Residue replacements in a nanobody designed against a DUF433 protein

The target was a DUF433 domain-containing protein from Desulfobacterales.

Target sequence: MGIMDIKLNPINIEDYLEIQSNMMRLKGYRIGIEHIVKCYQEGFTAEQISQEFPGVSLMKIYVIIAYYLQNKKTVDKYINQQIFFAEQQMKQDDQKTPLPVVERLRTIRRQKEKVLNENTFFTG

Starting nanobody, numbered sequentially along the chain: EVQLVESGGGLVQTGDSLRLSCAASGSRFGILIMAWFRQAPGKQRELVARVTITGKEDYADFAKVRFTISRDTAKQTVYLQMSSLRPEDTAVYYCAVYAFGKLYWGQGTQVTVSS

The predicted pose of the binder on its target:
């Protein structure tokens, strides 16, 4: 008897990977592909990586790894660019955002001022 | 959403060593950089050290010889090993992480170095 008809179902990368705001993430997840790629570069198997990302199927991990291997130069450049932007953002934000301890001290001062004002009104 | 918990601060004497730790909890994926900053009374907050997801470490000039940053990737915990402490190292030390396009800060831990 002859060979059965074999139909190849395509793997379409857009079912696994999305680009939003210049970030490459697993579609449907808040997981940037750089984390999966970094684990792979460190020698972890896809099975080990799957254990670190609950809810992400082993299939999705393998697709991202295969995409990385096919597009290594582009993905390496992307990862370095993300780190560079993060470094620049960290430099800019350290001067603008009040530290939590400073905000706690400001809150304590406001509470003390409120108590003093209330006491002044009641002693008249 | 990332929550940061620092520990390890305290009162020590000049020449002592101290190890700070900071654990990131909540969503631990997406962290690109973990860092330590410090702020002494009356001074601006300054970077002490940072480590990226690729393992690159950067140090402020005052920290290059005496301090070591390290990262436990499995626990998403960053450490600062401080050696040969001096009174000018007295400050509140803050953990910071850059994740999901946003910078997150811990509440800080006090380090006081007496002469």
């Amino acid at each position: 008897m002859g060979i059965m008809d074999i139909k190849l179902n395509p793997i379409n990368i857009e079912d696994y990977l999305e680009i939003q705001s210049n970030m490459m993430r697993l579609k449907g997840y808040r997981i940037g592909i750089e984390h999966i790629v970094k684990c792979y570069q460190e020698g972890f198997t896809a099975e080990q990586i799957s254990q670190e990302f609950p809810g992400v199927s082993l299939m999705k991990i393998y697709v991202i790894i295969a995409y990385y291997l096919q597009n290594k130069k582009t993905v390496d450049k992307y990862i370095n660019q993300q780190i560079f932007f993060a470094e620049q953002q960290m430099k800019q934000d350290d001067q603008k955002t009040p530290l939590p301890v400073v905000e706690r001290l400001r809150t304590i001062r406001r509470q003390k001022e409120k108590v003093l004002n209330e006491n002044t009104f009641f002693t008249g | 959403e990332v929550q940061l918990v620092e520990s390890g601060g305290g009162l020590v004497q000049t020449g002592d060593s101290l190890r700070l730790s900071c654990a990131a909890s909540g969503s631990r994926f997406g962290i690109l950089i973990m860092a330590w900053f410090r702020q002494a009374p009356g001074k601006q907050r300054e970077l002490v050290a940072r480590v990226t997801i690729t393992g690159k470490e950067d140090y402020a000039d005052f920290a290059k010889v005496r301090f070591t940053i390290s990262r436990d990737t499995a626990k998403q915990t960053v450490y600062l090993q401080m050696s040969s402490l001096r009174p000018e190292d007295t400050a509140v030390y803050y953990c910071a992480v850059y994740a999901f396009g946003k910078l997150y800060w811990g509440q800080g831990t006090q380090v006081t170095v007496s002469s």

All structures and effects on binding were computed predictions, not measurements.

The first design replaced L with K at binder position 103, in CDR3, where the leucine lay against target M90 and D93. The predicted effect on binding was negative. The variant could not be placed reliably on the target. Despite the nearby aspartate, lysine may have been a poor substitute for a nonpolar contact with methionine.

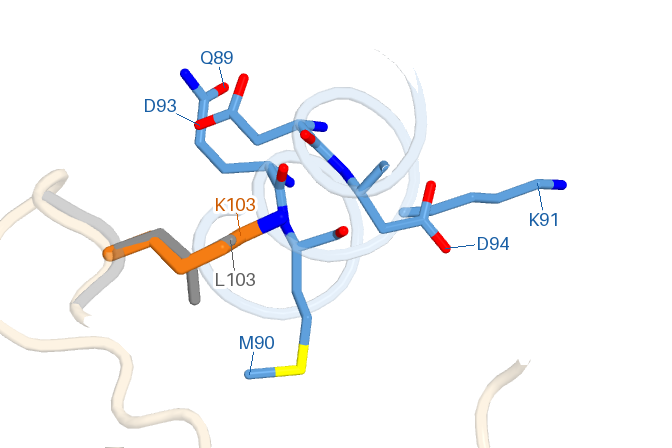
L to K at binder position 103, overlaid on the earlier pose near target M90 and D93, with the old side chain gray, the new one orange and target residues blue. These views use one predicted model apiece and draw its polar contacts as dashes; a bond that most other predictions lack is treated as absent in the text.

The starting sequence next received K to R at position 56 and F to D at position 100. K56 had formed a salt bridge with target E87, and F100 had rested on target R30. The variant was predicted to keep about the same affinity and was not retained. R56 preserved the bridge, as expected of another cation, while D100 only grazed target R25 and R30.

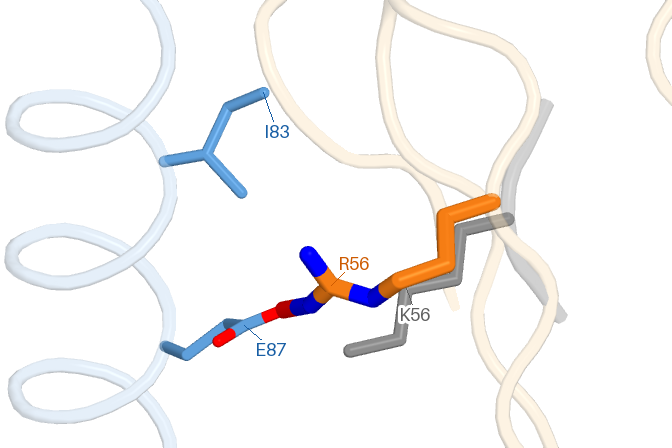
K to R at binder position 56, with target I83 and E87.

T to R at position 54, in CDR2, was then paired with F to D at position 100. The old residues touched target I83 and R30, respectively. In the prediction, this variant engaged the target more strongly than the starting nanobody did, and it became the working design. R54 formed a salt bridge with target D76 and lay along I79 and I83, while D100 paired with target R30. Both replacements plausibly supplied complementary charges, although their contributions were not separated.

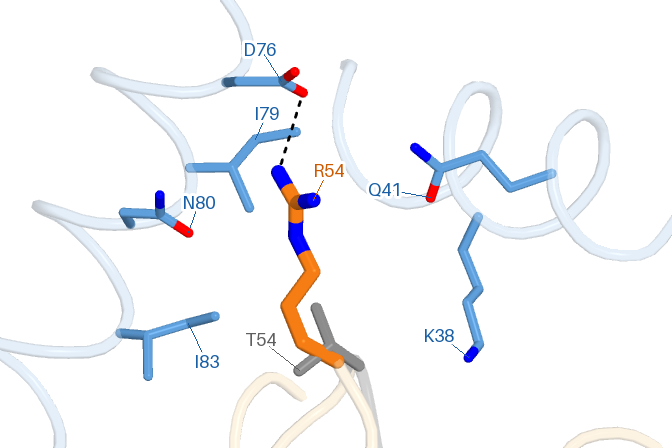
T to R at binder position 54, with target D76, I79 and I83.

The next design combined G to F at position 30, R to Q at 50, K to R at 102 and L to Q at 103. The G30 backbone had hydrogen-bonded to target H35, R50 had touched target E87, and L103 had touched target M90 and D93; K102 had no stable partner. According to the structural model, these replacements greatly decreased binding. No dependable arrangement of the complex emerged, so the loss could not be traced to a particular contact.

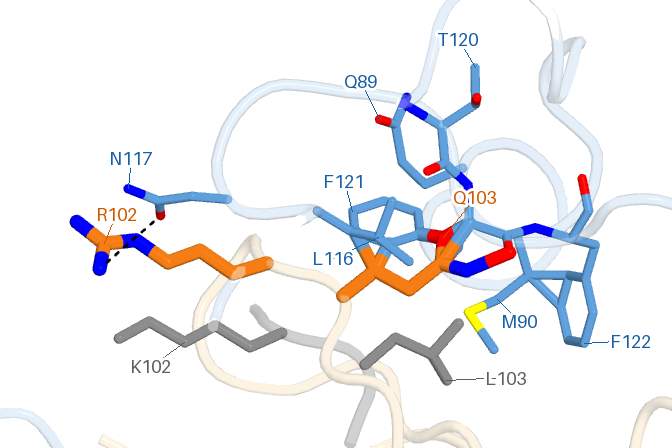
L to Q at binder position 103 and K to R at 102, with target Q89, M90 and F122.

Another design carried F to L at position 29, R to T at 54, K to Q at 102 and L to F at 103. Beforehand, F29 touched target F53, R54 bridged to target D76, K102 was unengaged, and L103 met target M90 and D93. The computed effect on binding was negative. The nanobody shifted, with L29 against target R30 and F103 against target Q89 and M90. T54 reached only target I83, so the missing salt bridge may have contributed.

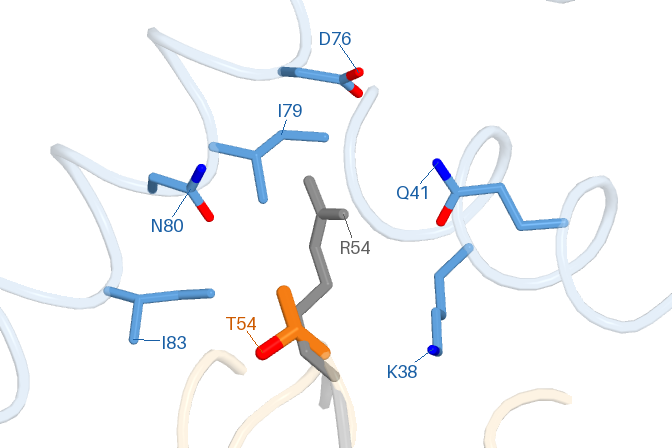
R to T at binder position 54, with target D76, I79 and I83.

F to A at position 29 was tested with I to F at position 53. Binder F29 had touched target F53, while binder I53 had fitted against target E34, K38 and I83. The variant was predicted to lose much of its affinity, and its position on the target was uncertain. Removing one aromatic ring, crowding the isoleucine site with another, or both could have been responsible.

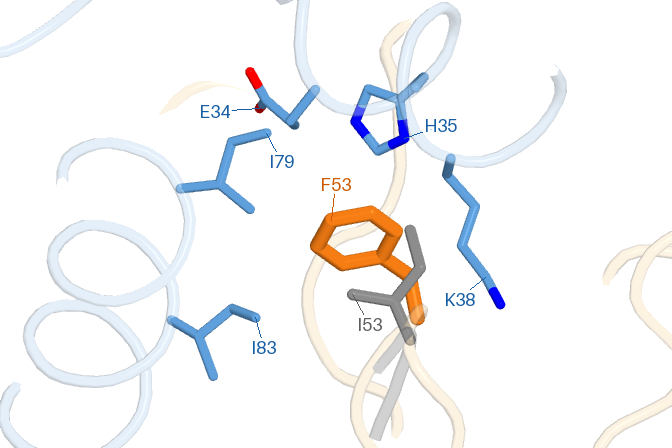
I to F at binder position 53, with target E34, K38 and I83.

K to R at position 56 was then combined with L to T at position 103. In the working design, K56 only brushed target E87, and L103 lay on target M90 and D93. The modelled variant engaged the target more strongly than the working design did, and both replacements were carried forward. In a shifted pose, binder R56 and R50 both formed salt bridges with target E87. T103 kept the leucine's partners and added a hydrogen bond to target D93, suggesting that its methyl and hydroxyl groups suited this partly polar site.

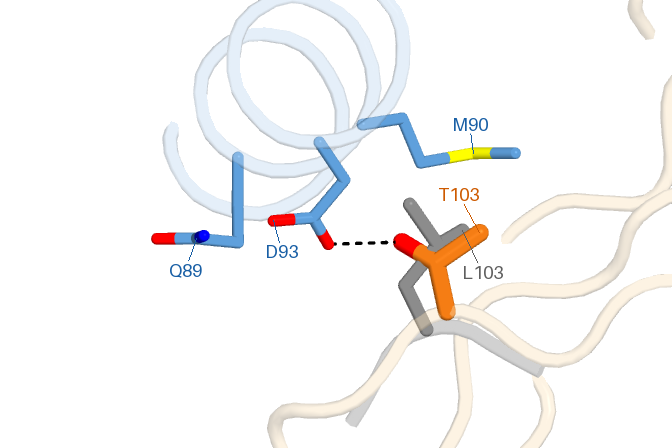
L to T at binder position 103, with target Q89, M90 and D93.

The following design introduced G to P at position 30 and Y to D at position 98. The glycine backbone had bonded to target H35, and the tyrosine had covered target A86, Q89 and M90. The model indicated a large decrease in binding and gave no reliable placement. Proline restricts the backbone and lacks an amide hydrogen, while aspartate would put a charge on a largely nonpolar patch; either could have been disruptive.

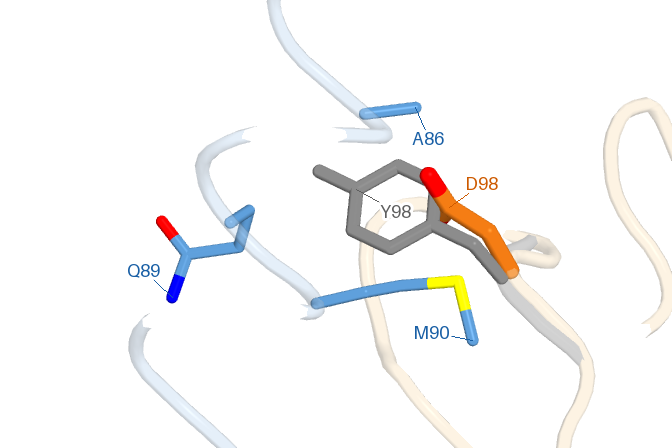
Y to D at binder position 98, overlaid on the earlier pose near target A86, Q89 and M90.

F to R at position 29, in CDR1, was examined alone. The phenylalanine had contacted target I31 and F53. The predicted effect on binding was roughly neutral, and the working design was left unchanged. R29 still leaned on target F53, although the bond from binder G30 to target H35 disappeared. The long arginine side chain may have partly substituted for the ring.

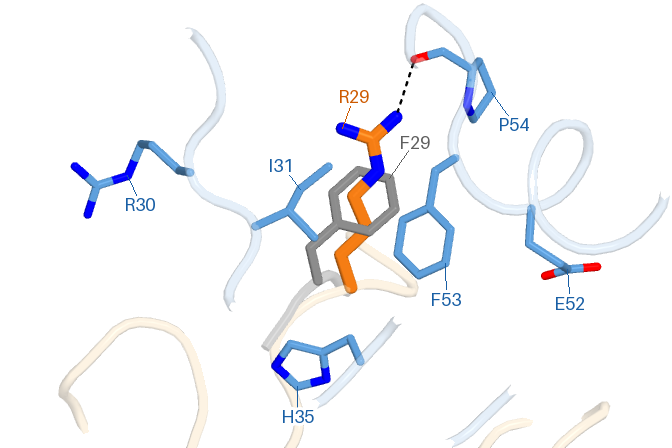
F to R at binder position 29, with target I31, H35 and F53.

R to Y at position 54 was also made alone. The arginine had bridged to target D76, hydrogen-bonded to Q41 and N80, and lain along I79 and I83. The variant showed a large loss of predicted affinity. Y54 touched target K38, I79 and I83 but made none of those polar interactions, suggesting that packing alone was insufficient here and that the charged, hydrogen-bonding tip of arginine mattered.

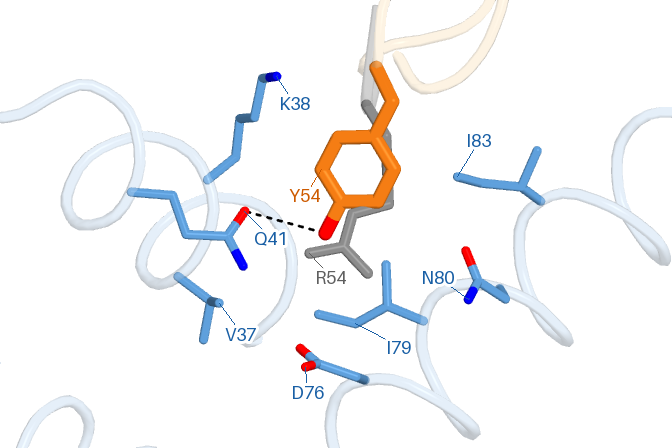
R to Y at binder position 54, with target Q41, D76, I79, N80 and I83.

R to K at position 56 was next paired with Y to H at position 98. R56 had bridged to target E87, and Y98 had covered target A86, Q89 and M90. This variant was expected to engage the target less strongly than the working design did. K56 made no lasting contact, and H98 no longer reached target M90, although binder F37 now did. The reduced reach of either side chain could have accounted for the decline.

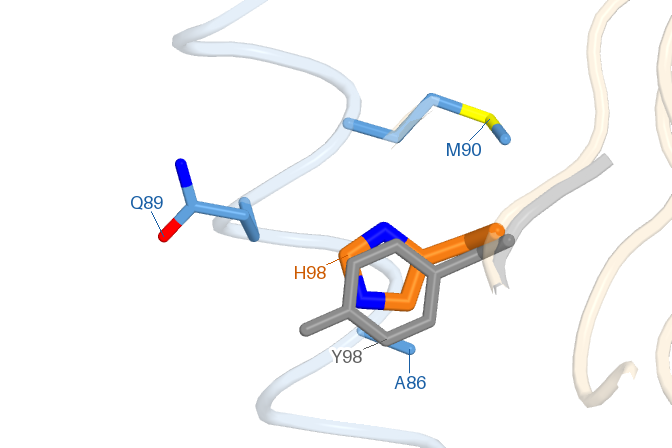
Y to H at binder position 98, with target A86, Q89 and M90.

A further design combined R to T at position 54, D to F at 100, K to R at 102 and T to S at 103. R54 and D100 had bridged to target D76 and R30, K102 had no regular partner, and T103 had met target M90 and D93. According to the model, the combination decreased binding. The pose moved, both salt bridges were lost, and S103 kept the hydrogen bond to target D93 without touching M90. Any of these losses may have contributed.

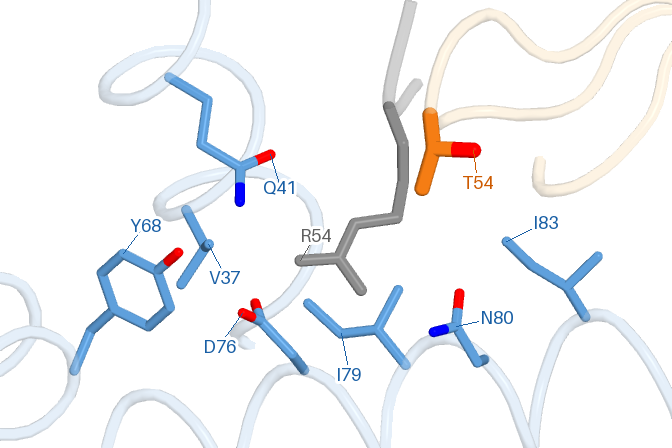
R to T at binder position 54, with target Q41, D76, N80 and I83.

G to L at position 30 was introduced with T to L at position 103. The old residues had hydrogen-bonded to target H35 and D93, respectively. The predicted effect on binding was strongly negative, and no well-defined complex was obtained. Since earlier working designs had accommodated L103, the bulky leucine at binder position 30 was the likelier cause, though it was not tested alone.

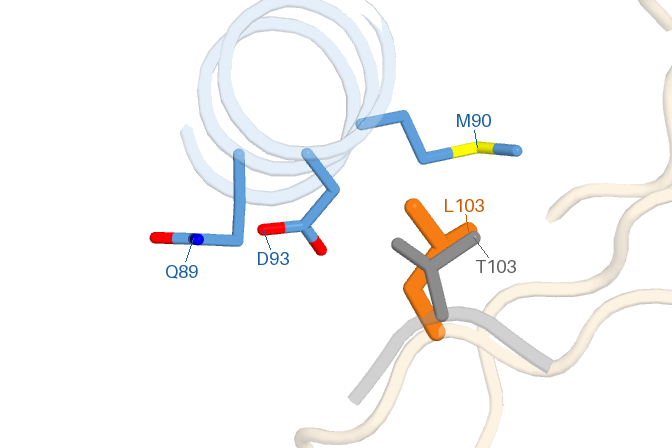
T to L at binder position 103, overlaid on the earlier pose near target M90 and D93.

The next design changed only G to T at position 30, where the backbone had bonded to target H35. The variant gained predicted affinity and became the working design. T30 hydrogen-bonded to target H35 and the backbone of target G32, and also rested against the histidine. Binder F29 moved from target F53 to R30. A small polar side chain apparently made interactions here that glycine could not.

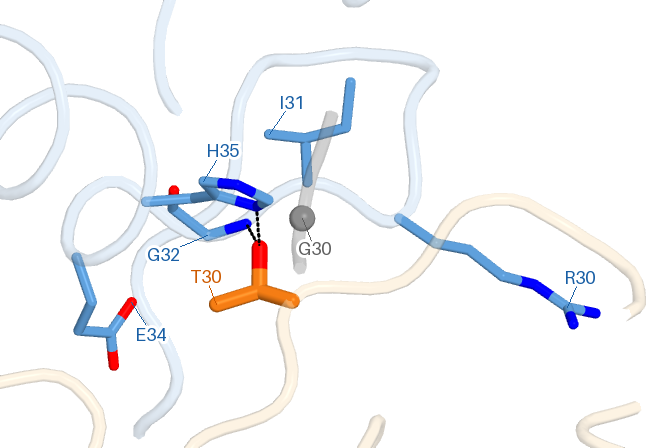
G to T at binder position 30, with target G32 and H35.

L to F at position 32 was combined with I to E at position 33. L32 had contacted target E34, Q82 and A86, and I33 had contacted target A86, E87 and M90. The variant was computed to engage the target far less strongly than the working design did, with no trustworthy pose. The ring may have been too large, or the glutamate may have been repelled by target E87.

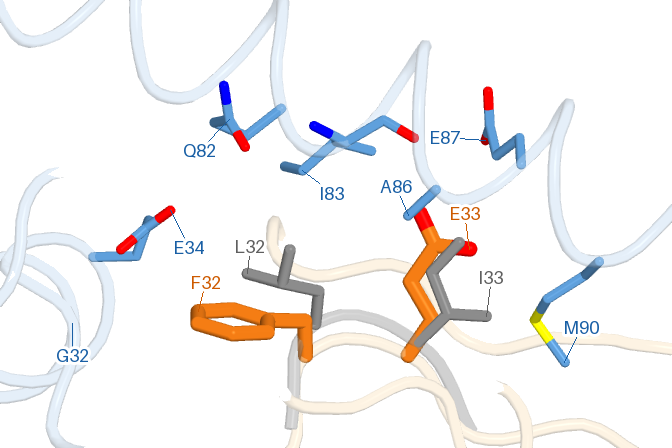
L to F at binder position 32 and I to E at 33, overlaid on the earlier pose near target E34, A86, E87 and M90.

S to N at position 27 accompanied Y to F at position 98. S27 had no consistent contact, whereas Y98 lay on target A86, Q89 and M90. In the model, the pair left binding essentially unaffected, and it was not adopted. N27 remained unengaged, and F98 still touched target A86 and Q89, suggesting that the tyrosine hydroxyl was dispensable.

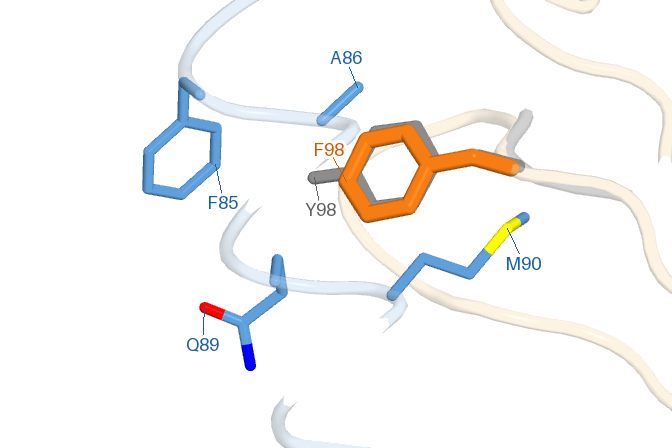
Y to F at binder position 98, with target F85, A86, Q89 and M90.

Another design carried F to L at position 29, R to I at 54, E to T at 57 and T to L at 103. F29 had touched target R30, R54 had bonded to target Q41, D76 and N80, E57 had no stable partner, and T103 had bonded to target D93. The computed effect on binding was strongly negative. L29, I54 and L103 retained some packing, but the polar interactions at positions 54 and 103 vanished, as did the bridge from binder R50 to target E87. These losses probably outweighed a new bridge from binder E1 to target R30.

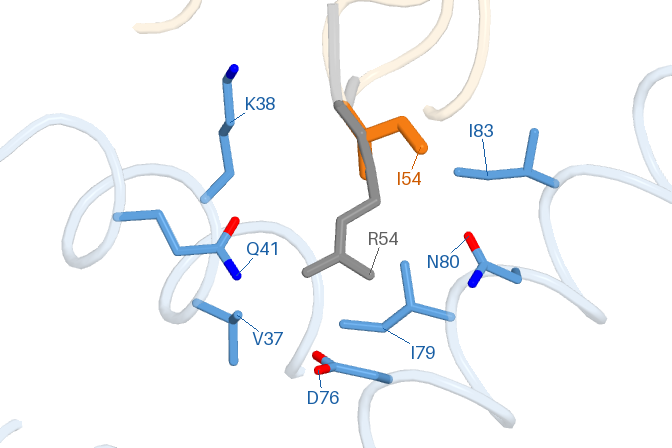
R to I at binder position 54, with target Q41, D76, N80 and I83.

S to N at position 27 and Y to F at 98 were then joined by R to I at 28 and E to L at 57. S27 and E57 had lacked steady partners, R28 had touched target E52 and F53, and Y98 had covered target A86, Q89 and M90. The variant was predicted to gain affinity, and all four replacements were kept. The nanobody shifted, and F98 added target F85 to the tyrosine's contacts. N27 and I28 only grazed the target, and L57 remained unengaged. Because the replacements at 27 and 98 had been neutral as a pair, those at 28 or 57 probably contributed, but their contacts did not explain how.

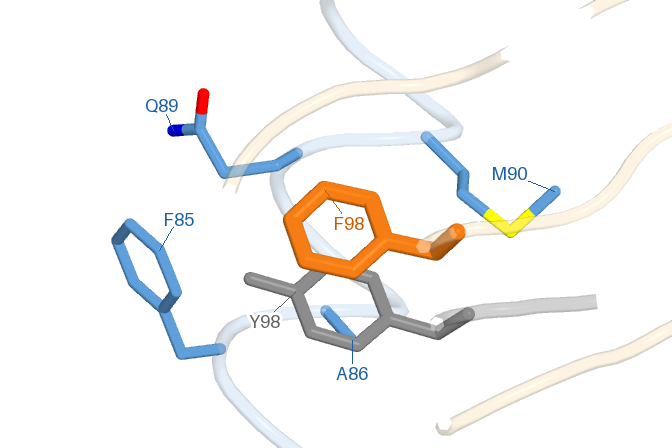
Y to F at binder position 98, beside target F85, A86, Q89 and M90.

This last design was the best overall, with a confidently modelled interface and far stronger predicted binding than the starting nanobody.

Final sequence: EVQLVESGGGLVQTGDSLRLSCAASGNIFTILIMAWFRQAPGKQRELVARVTIRGRLDYADFAKVRFTISRDTAKQTVYLQMSSLRPEDTAVYYCAVFADGKTYWGQGTQVTVSS

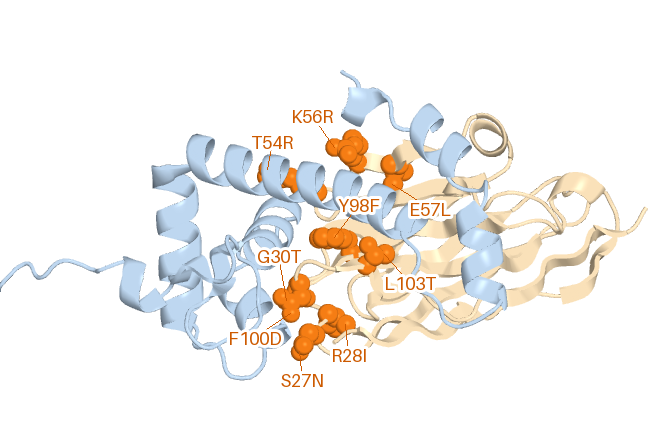
The final complex, with the target pale blue, the binder pale orange and side chains that differ from the start shown as orange spheres.

Overall, the predictions favored a binder that combined nonpolar contacts along the target helix bearing I83, A86 and M90 with complementary charges around them. The clearest preferences were arginine at binder position 54, reaching target D76, Q41 and N80, and threonine at binder position 30, although in the final pose that threonine lay against target R30 and the neighboring binder backbone bonded to target H35. Combined replacements supported arginine at 56, alongside binder R50, opposite target E87; aspartate at 100 opposite target R25 and R30; and threonine at 103 beside target M90 and D93. Packing came from binder L32, I33 and I53 and from phenylalanine or tyrosine at 98. The predictions disfavored removing arginine from 54 or placing lysine at 103. With less certainty, because these replacements were made only in combination, they also disfavored bulky residues or proline at 30, aromatic rings at 32 or 53, and acidic residues at 33 or 98.